Interviewer: What is the target, and where is its site?

Designer: It is the protein with UniProt accession Q9W197. A nanobody is modelled against a short strand and the neighboring loops and helices. Every structure and binding effect here comes from computation, not experiment.

Interviewer: The target sequence is: RLRLQDIPALTQDHCRMRDPAEVERIINEFVIGGPERMQIVSDFDYTITKQRTEDGGAVPSSFGIFNACQSLPENFKAETDKLYHKYRPIEIDPHMPIAEKVQYMIEWWTKSGELTSGFPFDQSEIDQIASKYTHALRDRTHEFFADLQRLGIPTLVFSAGLGNSVVSVLRQANVLHPNVKVVSNFLQFRDGLLDGFQQPMIHTFNKNETVLNETSEYYDLVHTRDHIIVMGDSIGDADMASGVPASSHIMKIGFLFDHVEANMKKYMDTFDIVLVDDQTMDVPRTLLSLIEKQHKLNLE

The starting nanobody, numbered sequentially, is: EVQLVESGGGLVQPGGSLRLSCAASGFTISSNYYIGWVRRAPGKGEELVAYIYPSGGSTYYADSVKGRFTISADISKNTAYLQMNSLRVEDTAVYYCARGSPSHYYSWGFDYWGQGTLVTVSS

Modelled complex:
Amino acid sequence: RLRLQDIPALTQDHCRMRDPAEVERIINEFVIGGPERMQIVSDFDYTITKQRTEDGGAVPSSFGIFNACQSLPENFKAETDKLYHKYRPIEIDPHMPIAEKVQYMIEWWTKSGELTSGFPFDQSEIDQIASKYTHALRDRTHEFFADLQRLGIPTLVFSAGLGNSVVSVLRQANVLHPNVKVVSNFLQFRDGLLDGFQQPMIHTFNKNETVLNETSEYYDLVHTRDHIIVMGDSIGDADMASGVPASSHIMKIGFLFDHVEANMKKYMDTFDIVLVDDQTMDVPRTLLSLIEKQHKLNLE
Amino acid sequence: EVQLVESGGGLVQPGGSLRLSCAASGFTISSNYYIGWVRRAPGKGEELVAYIYPSGGSTYYADSVKGRFTISADISKNTAYLQMNSLRVEDTAVYYCARGSPSHYYSWGFDYWGQGTLVTVSS
């Protein structure tokens, strides 16, 4: 039986927990179950990618990569910026009911789809721009995804951004192994022209199990894996694995970078582990190592 | 319909070489697919040997075959290849070609499989 004080990565000052005893309990449940009961659900933007590069530079979002493509219409960026300015304040409004916000998110994505329609587009341009950011993944992301593949752990990258960018970055970084699946908003084409996004649209408030196909082989596979690690950088990411059986054990890891003092309480109330200003995969990797090593020892 | 047809299997002595081919039809391998080779030895489970993303050339090899096997793709022929050098008795297996997509979350790993080609390495 593992004790938190014996796990150095989890005792560092930047690693915060509202309930350390609950974290310890979940880790020990994961160890009992082993890798065969594990699954990973992770956001992409600023969860797998860094918040900032070592030189302080910005890391673009998955939509930011698309918006940098030169073959887009001349006013495309200005028009998408107008939509962002209109809808982003609604998205983050702490007082508006979620049911009302959903209507605005549908409006936003519908209008974004209309802007992203009716012109030819070479998807290889996304690859050209994405190649510049394969080095902007969290430190030890290569090792983390290699461990997941070796252990046969299903990994869902769940993103309300642009899936074409997510796939391009992960593939070019050599981490997009067959155990990794991307659920996101993908470009739609009709007769060689852009035709908005494939359905259903994924937005902030439906980024959960409701968008998954219940009859899929993947859905069936992950339903037998009731030990889940969820990774995100925003409060909304904590619910990505909602809809698993109530008996499931879920470890929620939150990456906190901006406005740390103002956001600490909300993150601590939401995530089981809060990692402050951590640009690495070291804590998730430590969990995988414990699960593998200690599970093997228990089978002896 | 999607089809994958393997060829190039056979009997070879240890230290020899074989080249497996996987001819694809019903889709274009240059799209956002990965093509893999999975082997199944008698009485053993499946082992992912290698995969390639033909559109970008990204590859993976199992530790058991690194340095001996090379996966490649010829987009103009819609075909993937596995060059197997320095073959060993433990490489004896049925080798399956398989396809998958990172955006097709409704299938695990690979969604279409060939029927397999037998490789026997025997002294």

How do they meet?

Designer: Binder P102, in CDR3, pairs its backbone with target V182. Binder Y34, L48, Y51 and F110 surround target P178, while Y53, in CDR2, rests against target R171 and L176.

Interviewer: What does the nanobody mutation W108F do?

Designer: Computed binding goes down, so W108 stays. The smaller CDR3 ring keeps target P154, N179 and L221 and finds other neighbors, but leaves E217. Binder N32 also loses its hydrogen bond to target R171. Tryptophan's broader face may fit better.

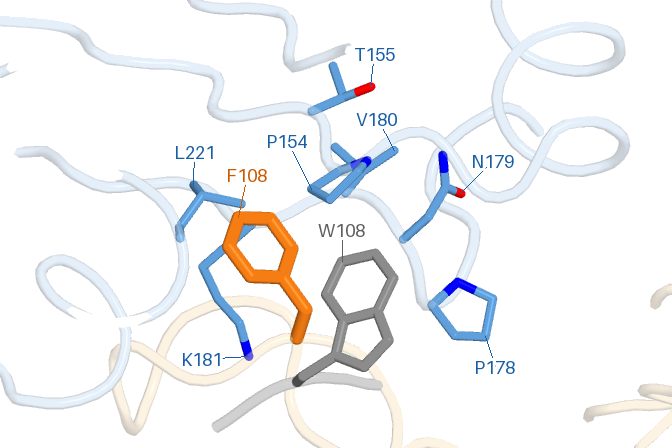
W108F is shown near target P154, N179 and L221, with the old side chain gray, the new one orange and target residues blue. The close-ups each come from a single predicted structure, whose polar contacts are dashed; the text goes by what most predictions agree on, which may be fewer bonds.

Interviewer: And S101Y/S103V, also in CDR3?

Designer: This variant is predicted to weaken binding greatly and is dropped. Position 101 retains its backbone hydrogen bond to target K181, and 103 still meets target F186. Binder P102 loses target V167, which hardly explains so large a fall.

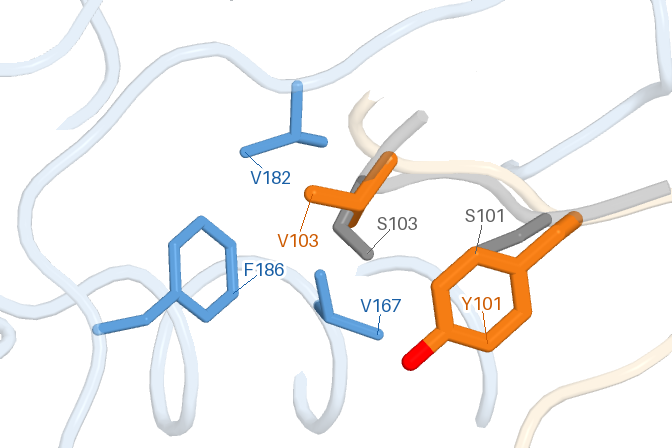
S101Y/S103V is shown with target V167, V182 and F186.

Interviewer: What about S103V/H104N/Y106R?

Designer: It outperforms the start in silico and becomes the running best. V103 stays against target F186, and 104 remains marginal. R106 forms a backbone-to-backbone hydrogen bond with target E217, which tyrosine only brushed. That may help, though credit cannot be divided. With valine tolerated here, S101Y looks the likelier cause of the previous fall.

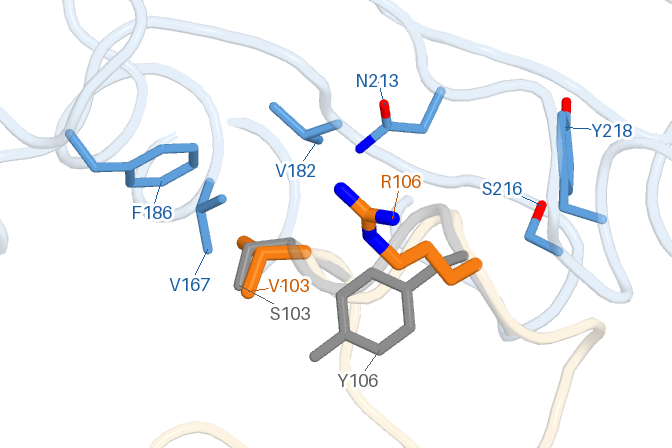
S103V and Y106R appear with target F186, S216 and Y218.

Interviewer: How does N32Q/Y53L/N104W fare?

Designer: Computed binding drops sharply, and the variant is discarded. With all three CDRs changed, no reliable placement emerges. Leucine cannot reproduce tyrosine's side-chain hydrogen bonding, so losing Y53's bond to the target L176 backbone is one possible cause.

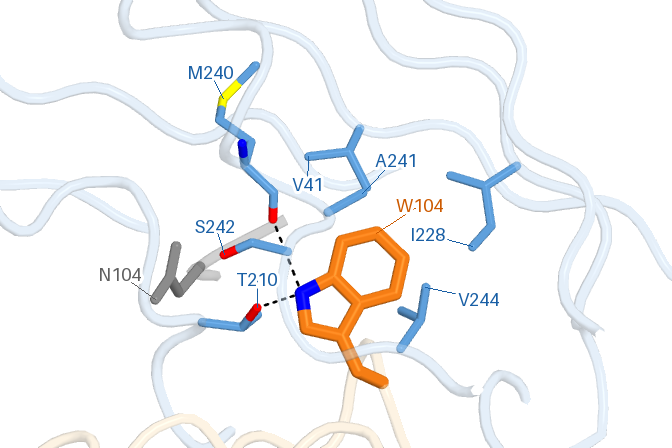
N104W is shown near target M240, A241 and S242, with the old binder overlaid on the new pose.

Interviewer: And P102V/S107Y/W108I?

Designer: Predicted binding is essentially unchanged, so the running best stands. V102 preserves the pairing with target V182. I108 keeps only target L221 among tryptophan's partners, while the Y107 backbone bonds to target K181. Gains here and elsewhere may offset the losses.

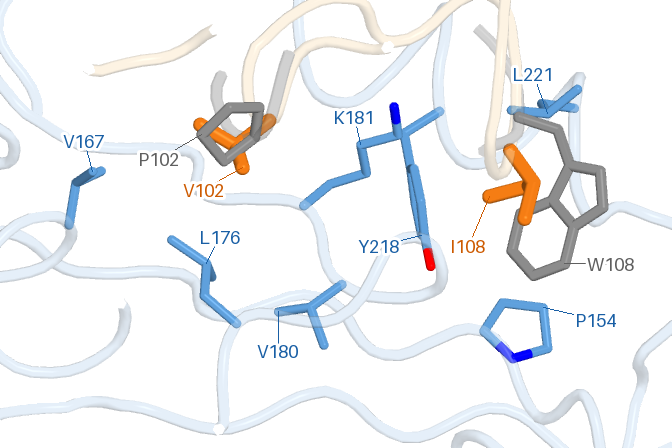
P102V and W108I appear with target P154, L176 and L221.

Interviewer: What happens with I29F/G56S/S58N?

Designer: Computed binding goes up slightly, and all three carry forward. In CDR2, S58 only grazed target R171 and N174; the longer asparagine lies against the former and hydrogen-bonds to the latter. That plausibly explains the gain, since S56 remains peripheral and F29 has no lasting target contact.

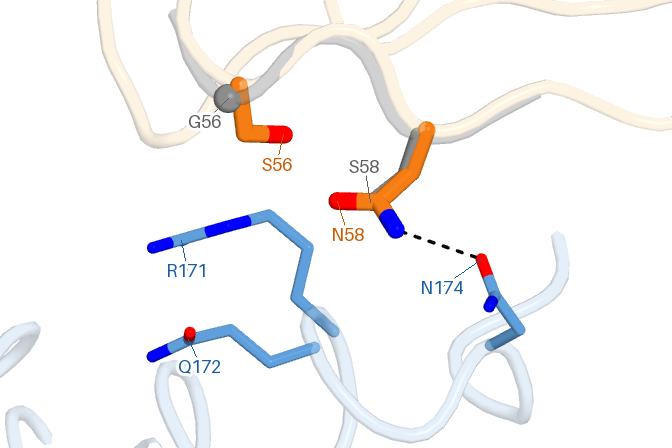
G56S and S58N are shown with target R171, Q172 and N174.

Interviewer: What about S31P, in CDR1?

Designer: It makes little difference in silico and is set aside. The proline backbone gains a hydrogen bond to target R171, and binder R106 forms a salt bridge with target E214, but these additions bring no evident benefit.

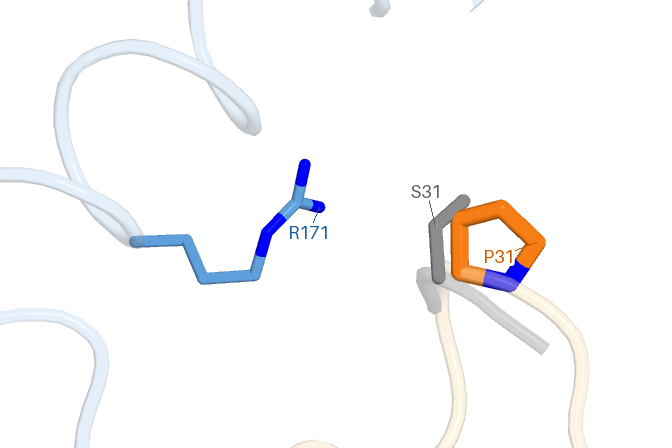
S31P is shown beside target R171.

Interviewer: And Y53K/Y105R?

Designer: The pair is predicted to impair binding severely, so both tyrosines stay. Y53 lay against target R171 and L176, and Y105 against target K181, V183, L212 and Y218. The variant cannot be placed with confidence. Replacing rings with positive charges beside arginine and lysine may both sacrifice packing and add repulsion.

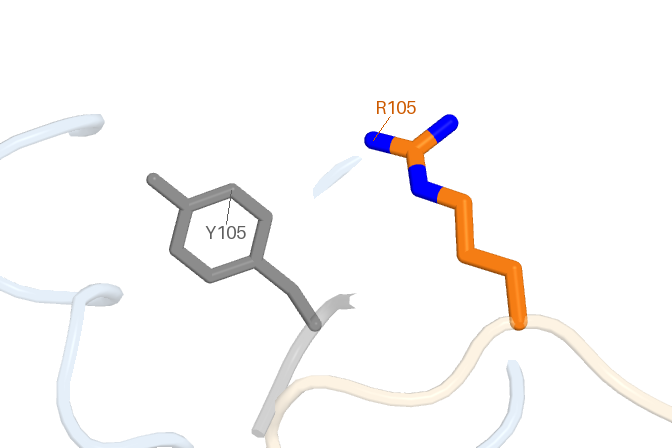
Y105R is shown with the old binder overlaid on the new pose.

Interviewer: How about Y60W/R106K?

Designer: It is predicted to strengthen binding slightly and becomes the running best. In CDR2, W60 presses against and hydrogen-bonds to target Q149, which tyrosine scarcely reached. K106 gives up target S216 and the backbone bond to E217, so the larger ring may outweigh a loss in CDR3.

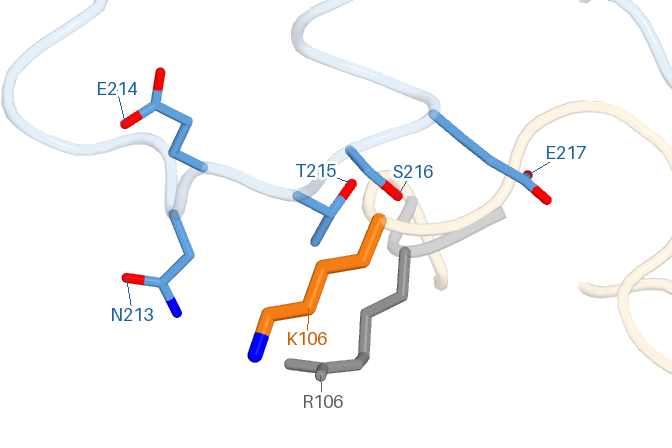
R106K appears with target E214, S216 and E217.

Interviewer: What does S31P/S101N/N104H/Y105W/S107N do?

Designer: It narrowly outperforms the running best in silico and replaces it. W105 keeps target K181, trades V183 and L212 for N179, Y218 and L221, and hydrogen-bonds to the P178 backbone. Binder 101 and 107 lose their backbone bonds to target K181, while V103 gains one. P31 keeps serine's bond to target R171, and H104 stays marginal. Tryptophan, a broad ring with a hydrogen-bond donor, may suit this mixed surface, but its contribution is not isolated.

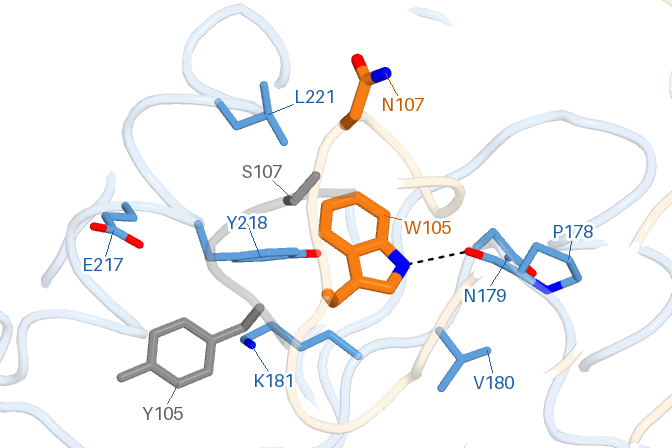
Y105W and S107N are shown with target P178, K181, Y218 and L221.

Interviewer: And Y51N, in CDR2?

Designer: That underperforms in silico, so Y51 remains. Asparagine still touches target P178 but loses both packing and hydrogen bonding with H177, and binder W60 parts from target Q149. The ring's reach probably matters more than the hydrogen bonds gained elsewhere.

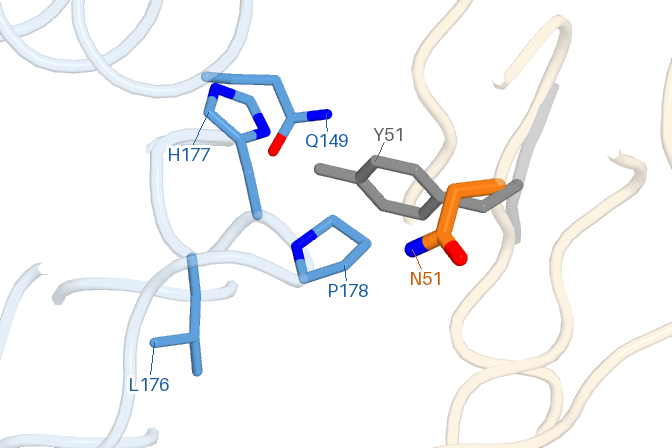
Y51N appears with target Q149, H177 and P178.

Interviewer: What about N58Q/P102I?

Designer: Computed binding goes down a little, and neither mutation is kept. I102 adds target V167, V180 and K181, and Q58 bonds to the target R171 backbone. However, binder W60, V103 and W105 each lose a hydrogen bond, suggesting that extra bulk disturbs the fit elsewhere.

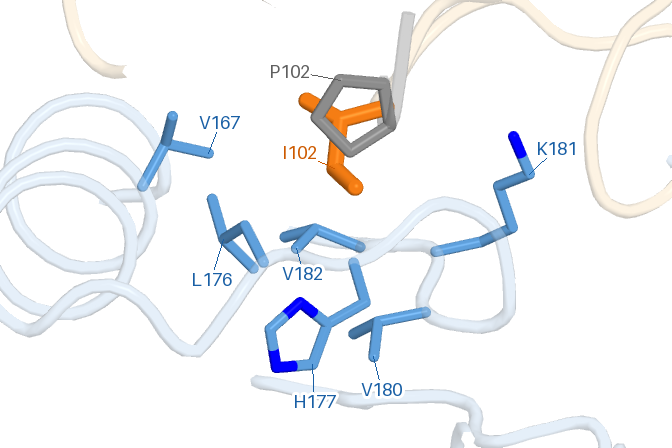
P102I is shown among target V167, L176, V180 and V182.

Interviewer: And the reversions P31S/N101S?

Designer: Predicted binding holds level, leaving the running best in place. Either residue at 31 bonds to target R171 through its backbone. S101 regains its bond to target K181 as binder V103 loses its own, possibly an even exchange.

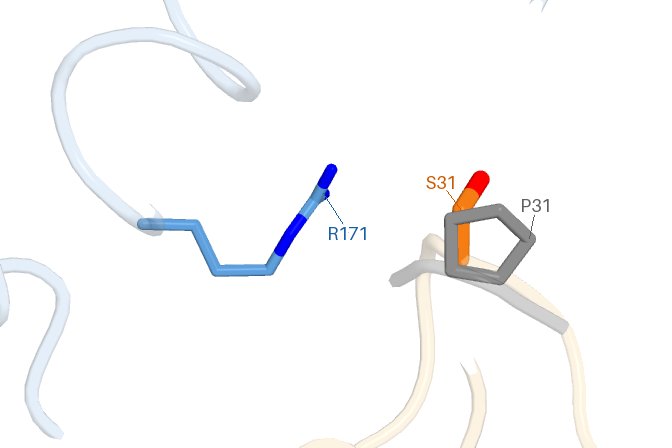
P31S is shown beside target R171.

Interviewer: What does N58Q do alone?

Designer: Computed binding hardly moves, and N58 stays. Glutamine keeps target R171 and swaps the N174 hydrogen bond for contact with Q172. That bond therefore seems replaceable, and the earlier dip may reflect P102I or the combination.

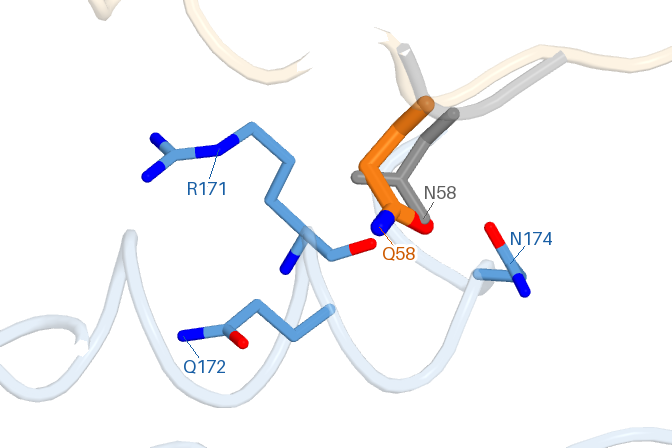
N58Q appears with target R171, Q172 and N174.

Interviewer: Which design is best overall?

Designer: It carries I29F/S31P/G56S/S58N/Y60W/S101N/S103V/Y105W/Y106K/S107N, with 104 back to histidine. Its predicted binding is far better than the start's, and its interface is confidently modelled. Its sequence is: EVQLVESGGGLVQPGGSLRLSCAASGFTFSPNYYIGWVRRAPGKGEELVAYIYPSSGNTWYADSVKGRFTISADISKNTAYLQMNSLRVEDTAVYYCARGNPVHWKNWGFDYWGQGTLVTVSS

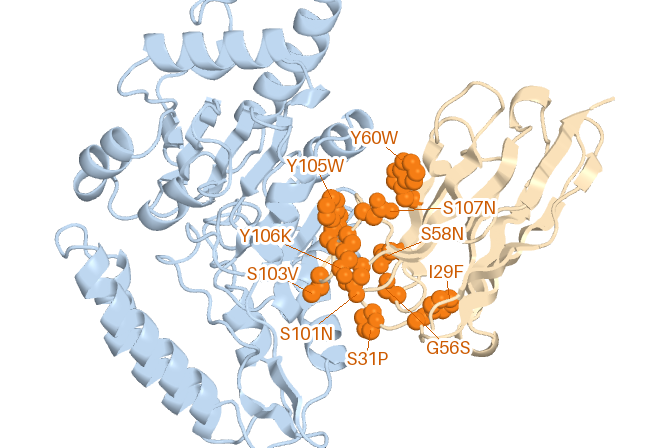
The final complex shows the target in pale blue and the binder in pale orange, with side chains that differ from the start as orange spheres.

Interviewer: What does this target want from a binder?

Designer: The predictions favor aromatic side chains around a backbone pairing. Binder 102 pairs with target V182, with proline or perhaps valine, while V103 meets target F186. Binder Y34, L48, Y51 and F110 enclose target P178, and Y51 also holds H177. Binder Y53 and an amide at 58 cover target R171. Tryptophans at binder 60, 105 and 108 engage target Q149, Y218 and P154 respectively.

They disfavor asparagine at binder 51 and phenylalanine at 108, although isoleucine at 108 is tolerated in combination. Less certainly, because the mutations come in groups, they argue against replacing Y53, or placing tyrosine at 101 or arginine at 105.